The target is a UspA domain-containing protein from a Candidatus Rokubacteria bacterium, possibly just one domain of it. Its site combines strands and helices, with hydrophobic side chains lying among arginines and glutamates.

Target sequence: MAAEPGTRLMRRMLIGLFEGDEPSGLAQLTRLIGLARLQGAAVRVAYFHSIPRDRTDRHDRVIADRYREMVRIEEAMREDVARLLRAAGRPPVEVVVRFGAPVAEVEREVETFAADAVAFAPGGSLKARWRTWRIRQRFASACGVRLLVLEGPAGARRATEVAMRPA

The starting design, a helical minibinder of 74 residues: MRSSREGLTEEQIRRILRAFRRRYPAEARSVSYEEAKRLLLEHYARFRGGARNPLANVRNLAHDLADLIRRANA

Predicted structure:
Amino acid sequence: MAAEPGTRLMRRMLIGLFEGDEPSGLAQLTRLIGLARLQGAAVRVAYFHSIPRDRTDRHDRVIADRYREMVRIEEAMREDVARLLRAAGRPPVEVVVRFGAPVAEVEREVETFAADAVAFAPGGSLKARWRTWRIRQRFASACGVRLLVLEGPAGARRATEVAMRPA
Amino acid sequence: MRSSREGLTEEQIRRILRAFRRRYPAEARSVSYEEAKRLLLEHYARFRGGARNPLANVRNLAHDLADLIRRANA
């Protein structure tokens, strides 16, 4: 049982896009979809965004519905991804939008999609670095879920090498 | 106070299942209302929900339900 067992675990790839990191995530999206397709993996794109705030009055009654804001955010991201994939000559890829704390929602989407790989391209901010670190911690002991993190030219090579090793 | 860890109310359940049926009609046709409700409640019970008992997660929960049904049918 040489090195074969880990190379066939990527059957369902979740590609993550994060609020605040959309430029870096969208820039790498078609590359990640291409990687998944070369592996014969099913792919889903998930966009992770914070819950918009309800606007309340001084009595804590809701006067602006965050549900409408969530609809607008979802439709805008779906349109951006669809435009990018169409320009790249690819068929539409399923896009989902999850609202909440990003690391928790990644875990939930991994569970419901039954992902065995999670891929994303974080931006350069401190927030993005902390989120990436937390995701690595949460999946460090998760058997069967591989992380692919693309962090720029040098980091991309490192992320690929790390992703090919067990978590 | 930790009351935010309570389960879904009947109104919340109804709202989620309506969104699920509207947005995921194929999945909704594949299960009964009672089966969908049971799956939703089972899924929600696994939530780490204390800090986030938001009525605002109707869309996430409808999506989760559709995924779980697709997996069961696959």

All structures and outcomes here come from computation, not from measurement. Each trial mutates the parent, meaning the best binder so far. At the start, the binder's fourth helix makes most of the contacts, reaching from the target's I51 and M70 across V96 and R98 to R44.

Problem. Does N to W at position 57 render the binder less effective at binding the target?

Solution. Yes, it is predicted to be far less effective, and the parent stays. The binder's N57, on the fourth helix, only grazes the target's I51 and F99. With tryptophan, the binder cannot be placed reliably. The large ring may not fit here, though such light contacts leave the cause uncertain.

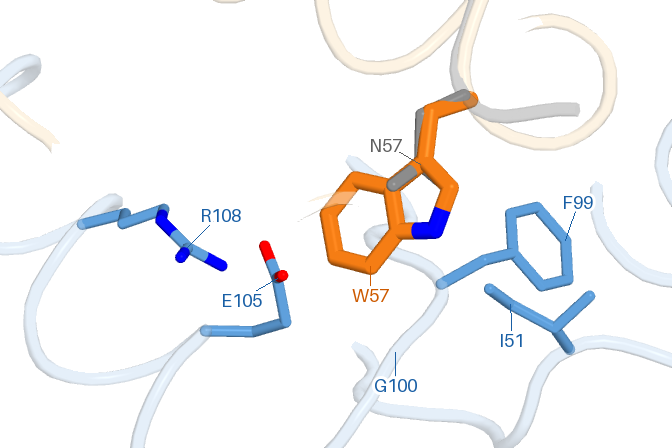
N to W at position 57, laid onto the parent's pose, with the old side chain gray, the new one orange and target residues including I51 and F99 blue. Here and below, any dashes link polar atoms that lie close in one sampled model; the text goes by what most predictions agree on, which may be fewer bonds.

Problem. If the binder carried R to Y at position 59, would its binding get stronger?

Solution. Yes, it is predicted to strengthen, and this becomes the parent. On the fourth helix, R59 lies against the target's M70 and forms a salt bridge with E74. Tyrosine hydrogen-bonds to E74 instead and nestles among the target's Y67, M70, V71, E74 and F99. An aromatic ring probably suits this largely hydrophobic patch better. A close approach of like charges, binder R23 and target R78, also disappears.

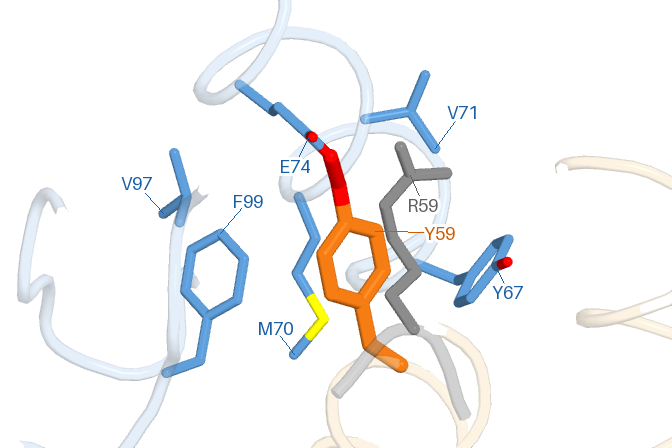
R to Y at position 59, with target Y67, M70, V71, E74 and F99.

Problem. With A to F at position 56 and N to S at position 60, is binding tightened or loosened?

Solution. Greatly loosened, by the look of the prediction, so neither is kept. The binder's A56 rests on target I51 and F99, while its N60 touches target R98 and hydrogen-bonds to the F99 backbone. No dependable complex emerges for the variant. Phenylalanine may be too bulky, or serine too short to reach the backbone.

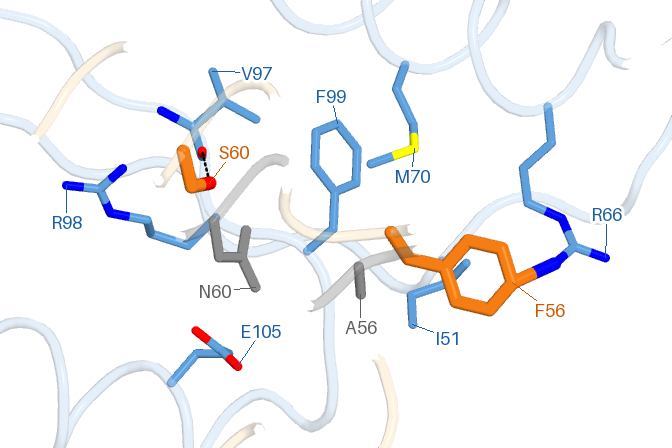
A to F at position 56 and N to S at position 60, with target I51, R98 and F99.

Problem. What is the expected binding outcome of F to H at position 47 and R to K at position 70?

Solution. Binding is expected to be about unchanged, and the parent stays. On the third helix, F47 leans on the target's R108 and E111, whereas histidine contacts E111 and hydrogen-bonds to it. Lysine at 70, like arginine, pairs with target E94 while sitting near the positive R44. Conserving the charge and trading one contact for another may leave little net difference.

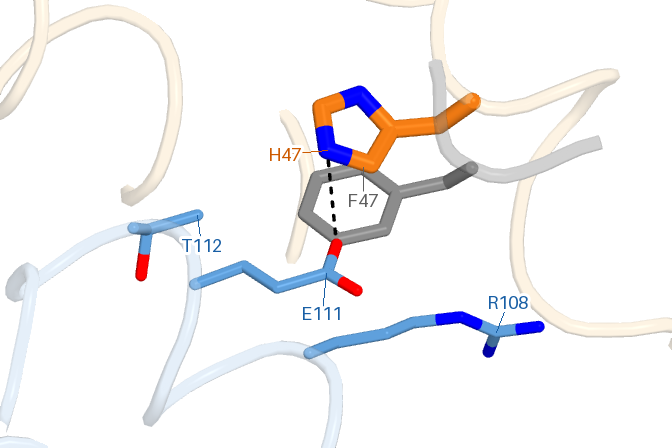
F to H at position 47, with target R108, E111 and T112.

Problem. Do R to I at position 23 and N to L at position 60 render the binder less effective?

Solution. Yes, far less effective in the prediction, and both are dropped. The variant has no trustworthy placement. Isoleucine cannot reproduce the salt bridge from R23, on the first helix, to target E74, and leucine's side chain cannot hydrogen-bond to the target's F99 backbone. Either loss could be responsible.

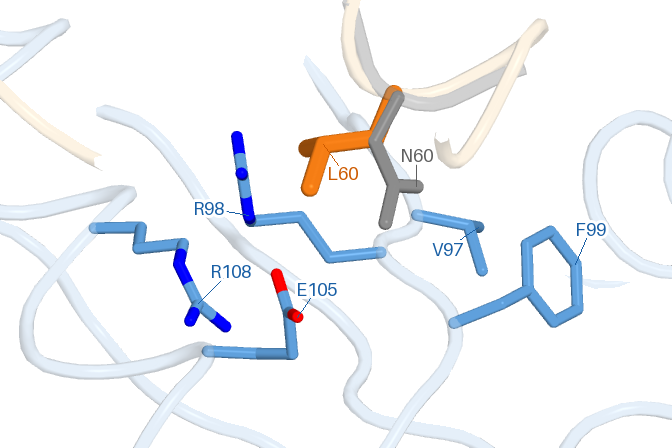
N to L at position 60, laid onto the parent's pose, with target V97, R98 and F99.

Problem. If the binder carried G to D at position 49 and Y to F at position 59, would binding get stronger?

Solution. Yes, predicted binding gets stronger, and both pass into the new parent. On the third helix, G49 has no lasting target contact, but D49 makes a backbone hydrogen bond to target R108. Phenylalanine at 59 loses the hydrogen bond to target E74 yet keeps all of tyrosine's packing partners. Binder V58 also gains contact with target Y67, while binder F47 leaves target E111. The hydroxyl seems dispensable, although neither mutation can be credited alone.

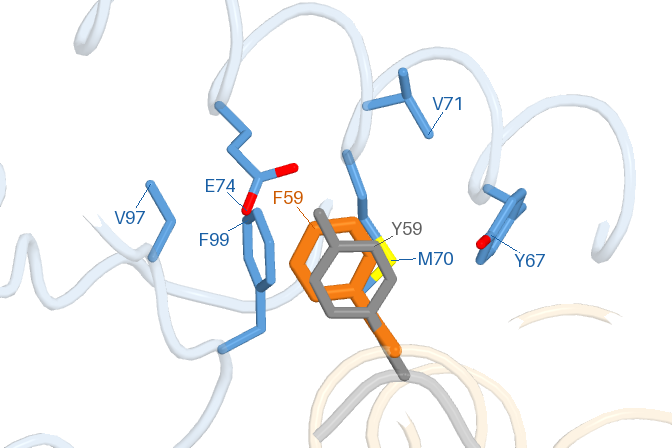
Y to F at position 59, with target Y67, M70, E74 and F99.

Problem. With N to D at position 60 and H to Y at position 63, is binding tightened or loosened?

Solution. Sharply loosened, according to the prediction, so the parent stands. Binder N60 bonds to the target's F99 backbone, and binder H63, a helical turn along, touches target V96 and hydrogen-bonds to E109. The variant finds no convincing position. Aspartate lacks asparagine's hydrogen-donating amide, which may matter, but the larger ring at 63 could also contribute.

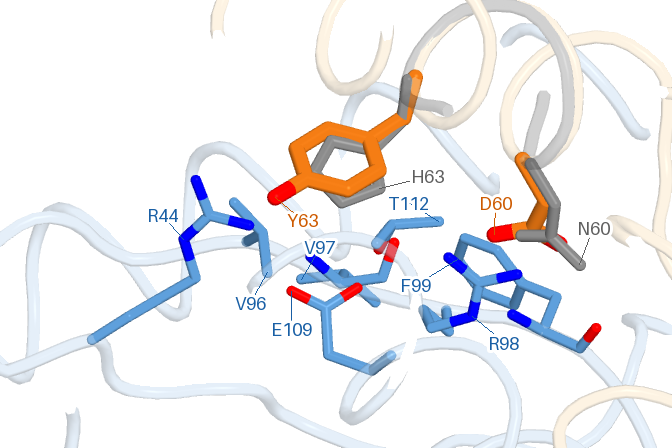
N to D at position 60 and H to Y at position 63, laid onto the parent's pose, with target V96, F99 and E109.

Problem. What is the expected outcome of F to I at position 47 and H to Y at position 63?

Solution. Diminished binding is expected, and neither is kept. Isoleucine only brushes target R108, on which F47 rests. Tyrosine at 63 retains histidine's partners, adding a hydrogen bond to target R44 and packing against R98 and T112. Poorer packing at 47 or crowding at 63 might outweigh those additions. Since a complex is still modelled with Y63, aspartate at 60 probably contributes to the previous trial's larger loss.

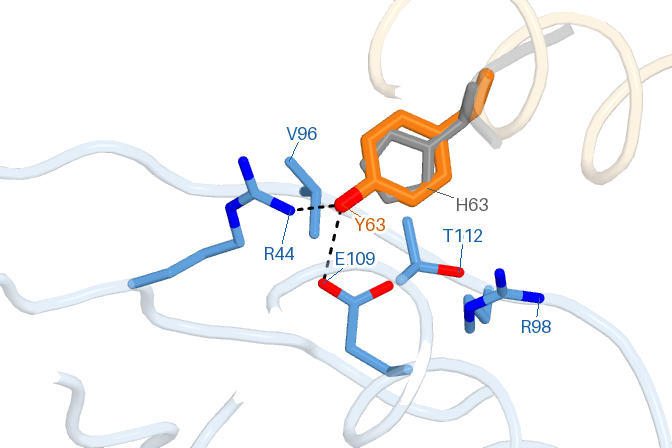
H to Y at position 63, with target R44, V96, R98, E109 and T112.

Problem. Does R to Y at position 15 render the binder less effective?

Solution. No, it is predicted to be about equally effective, and the parent stays. Neither side chain at this first-helix position touches the target consistently, which probably explains the indifference.

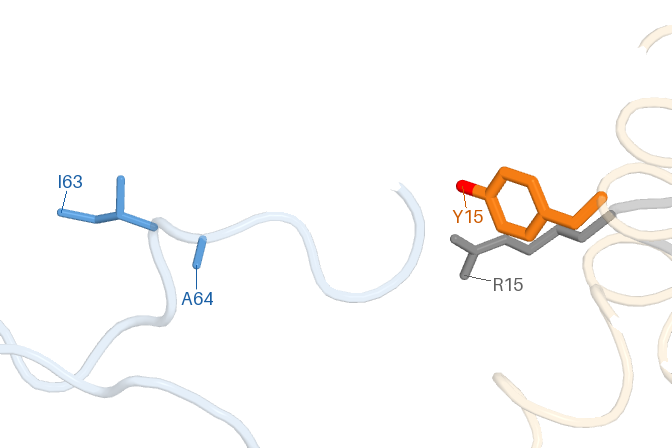
R to Y at position 15, with target I63 and A64.

Problem. If the binder carried A to V at position 56 and D to Q at position 64, would binding get stronger?

Solution. No, it is predicted to weaken greatly, and both are discarded. Binder A56 sits against target I51, while binder D64 forms a salt bridge with target R98 and touches T112, near the negative E109. The variant cannot be positioned with confidence. Branched valine may crowd its spot, and neutral glutamine gives up the charge pairing.

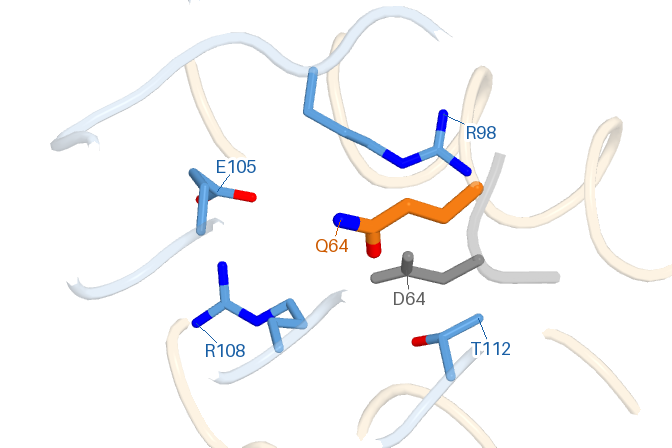
D to Q at position 64, with target R98, E105, R108 and T112.

Problem. With L to V at position 55 and F to W at position 59, is binding tightened or loosened?

Solution. Tightened, going by the prediction, and this becomes the parent. Tryptophan keeps phenylalanine's packing partners and adds a hydrogen bond to the target's V97 backbone, presumably through its ring NH. A turn away, valine retains leucine's contacts with target R66 and M70 but loses Y67. The smaller residue might make room for the larger ring, though their effects are not separated.

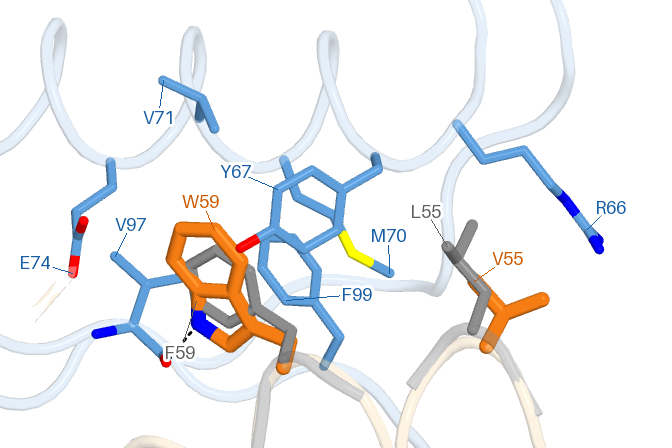
L to V at position 55 and F to W at position 59, with target R66, Y67, M70, V97 and F99.

Problem. What is the expected outcome of N to D at position 60 and H to R at position 63?

Solution. Much diminished binding is expected, so the parent is retained. Arginine could in principle pair with target E109, histidine's hydrogen-bond partner, yet no reliable complex results. Losing the amide that bonds to the target's F99 backbone is again a plausible cause, as is arginine's length.

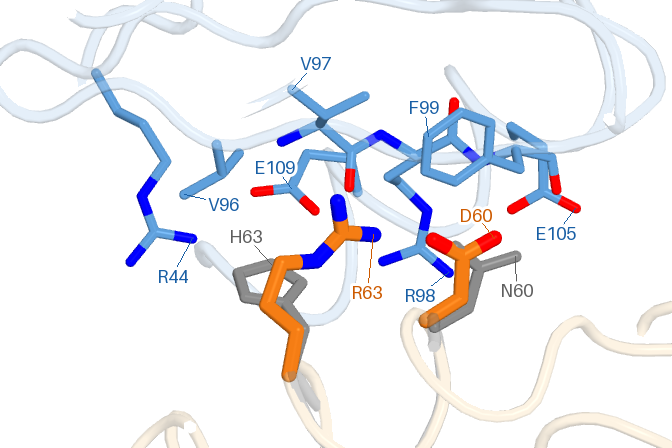
N to D at position 60 and H to R at position 63, laid onto the parent's pose, with target R98, F99 and E109.

Problem. Does D to Y at position 67 render the binder less effective?

Solution. Yes, it is modelled as less effective and is not kept. On the fourth helix, D67 forms a salt bridge with target R44, despite lying near E109. Tyrosine instead hydrogen-bonds to the target's R12 and lies against R44, T112 and F113. The charge pair appears to be worth more than these new contacts.

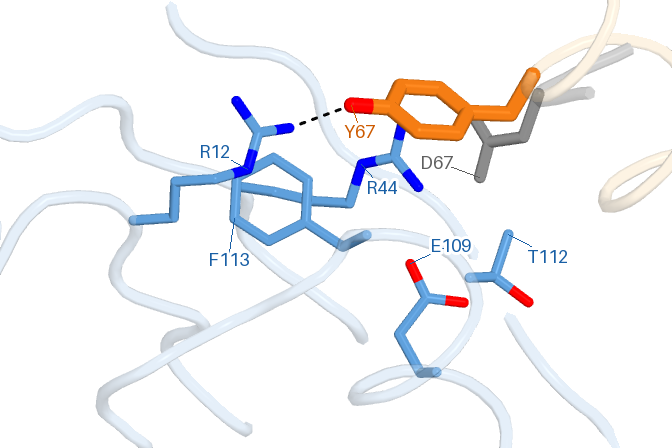
D to Y at position 67, with target R12, R44, T112 and F113.

Problem. If the binder carried D to Y at position 64, would binding get stronger?

Solution. No, computed binding is far weaker, and the parent stays. Tyrosine replaces the salt bridge to target R98 with hydrogen bonds to R98 and E105, and packs against R98, R108 and T112. Binder H63 also gains contact with target R98, while binder V58 loses target Y67. This single mutation suggests that a short, negative side chain suits R98 better than a bulky ring does.

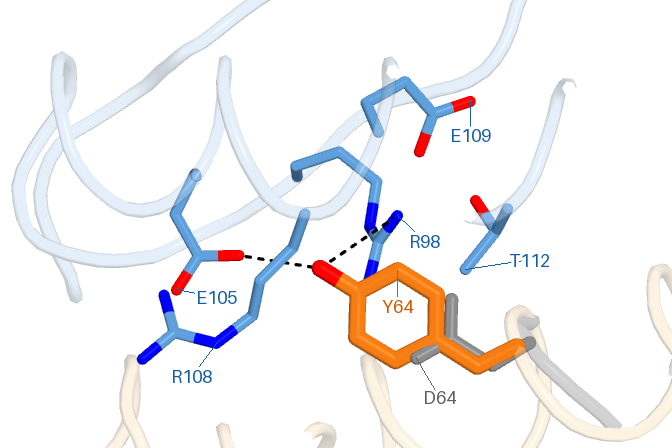
D to Y at position 64, with target R98, E105, R108 and T112.

Problem. With N to L at position 60 and D to Q at position 67, is binding tightened or loosened?

Solution. Loosened a great deal in the prediction, and neither is carried forward. The variant has no well-defined place on the target. Leucine removes the amide that bonds to the target's F99 backbone, and glutamine removes the charge that pairs with target R44. Both losses may contribute.

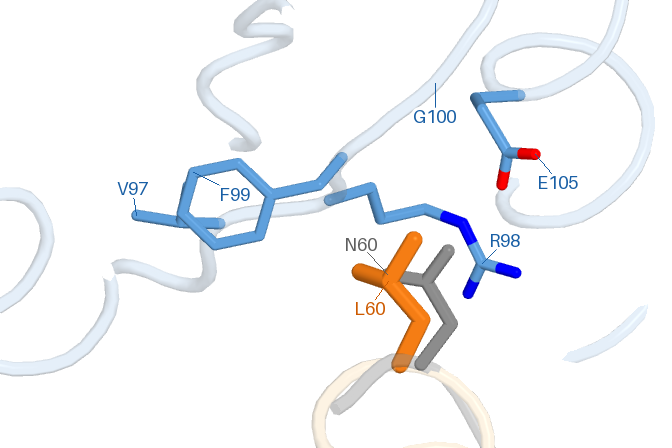
N to L at position 60, laid onto the parent's pose, with target R98, F99 and G100.

The best design comes from the eleventh trial: MRSSREGLTEEQIRRILRAFRRRYPAEARSVSYEEAKRLLLEHYARFRDGARNPVANVWNLAHDLADLIRRANA

It differs from the start by G to D at position 49, L to V at position 55 and R to W at position 59. Its predicted binding is far better, and its interface is modelled with confidence.

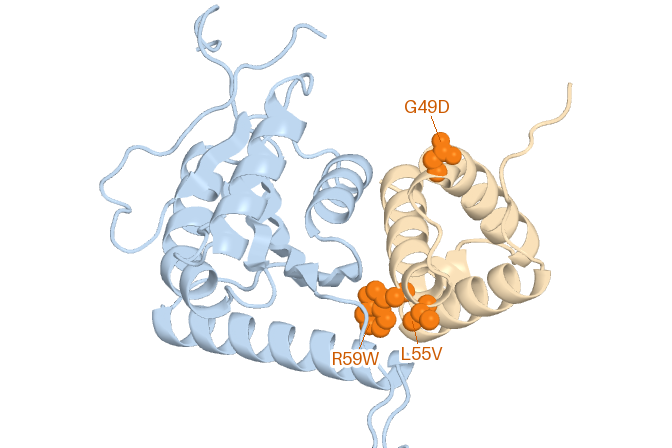
The final complex, with the target pale blue, the binder pale orange and side chains that differ from the start as orange spheres.

For this target, the predictions favor an interface carried by the binder's fourth helix. Position 59 wants an aromatic ring against the target's Y67, M70, V71 and F99. Tryptophan, which also bonds to the V97 backbone, fares best, in company with valine at binder position 55. Aspartates at binder positions 64 and 67 suit the target's R98 and R44, and tyrosine at either fares worse despite touching more residues.

The predictions also favor keeping the binder's amide N60 against the target's F99 backbone, its small A56 against target I51, and its H63 beside target E109, although these are only ever changed in paired mutations. The same caution applies to the benefit of binder D49. The changes to avoid are tryptophan at 57, replacing the amide at 60, and trading either aspartate's salt bridge at 64 or 67 for bulk.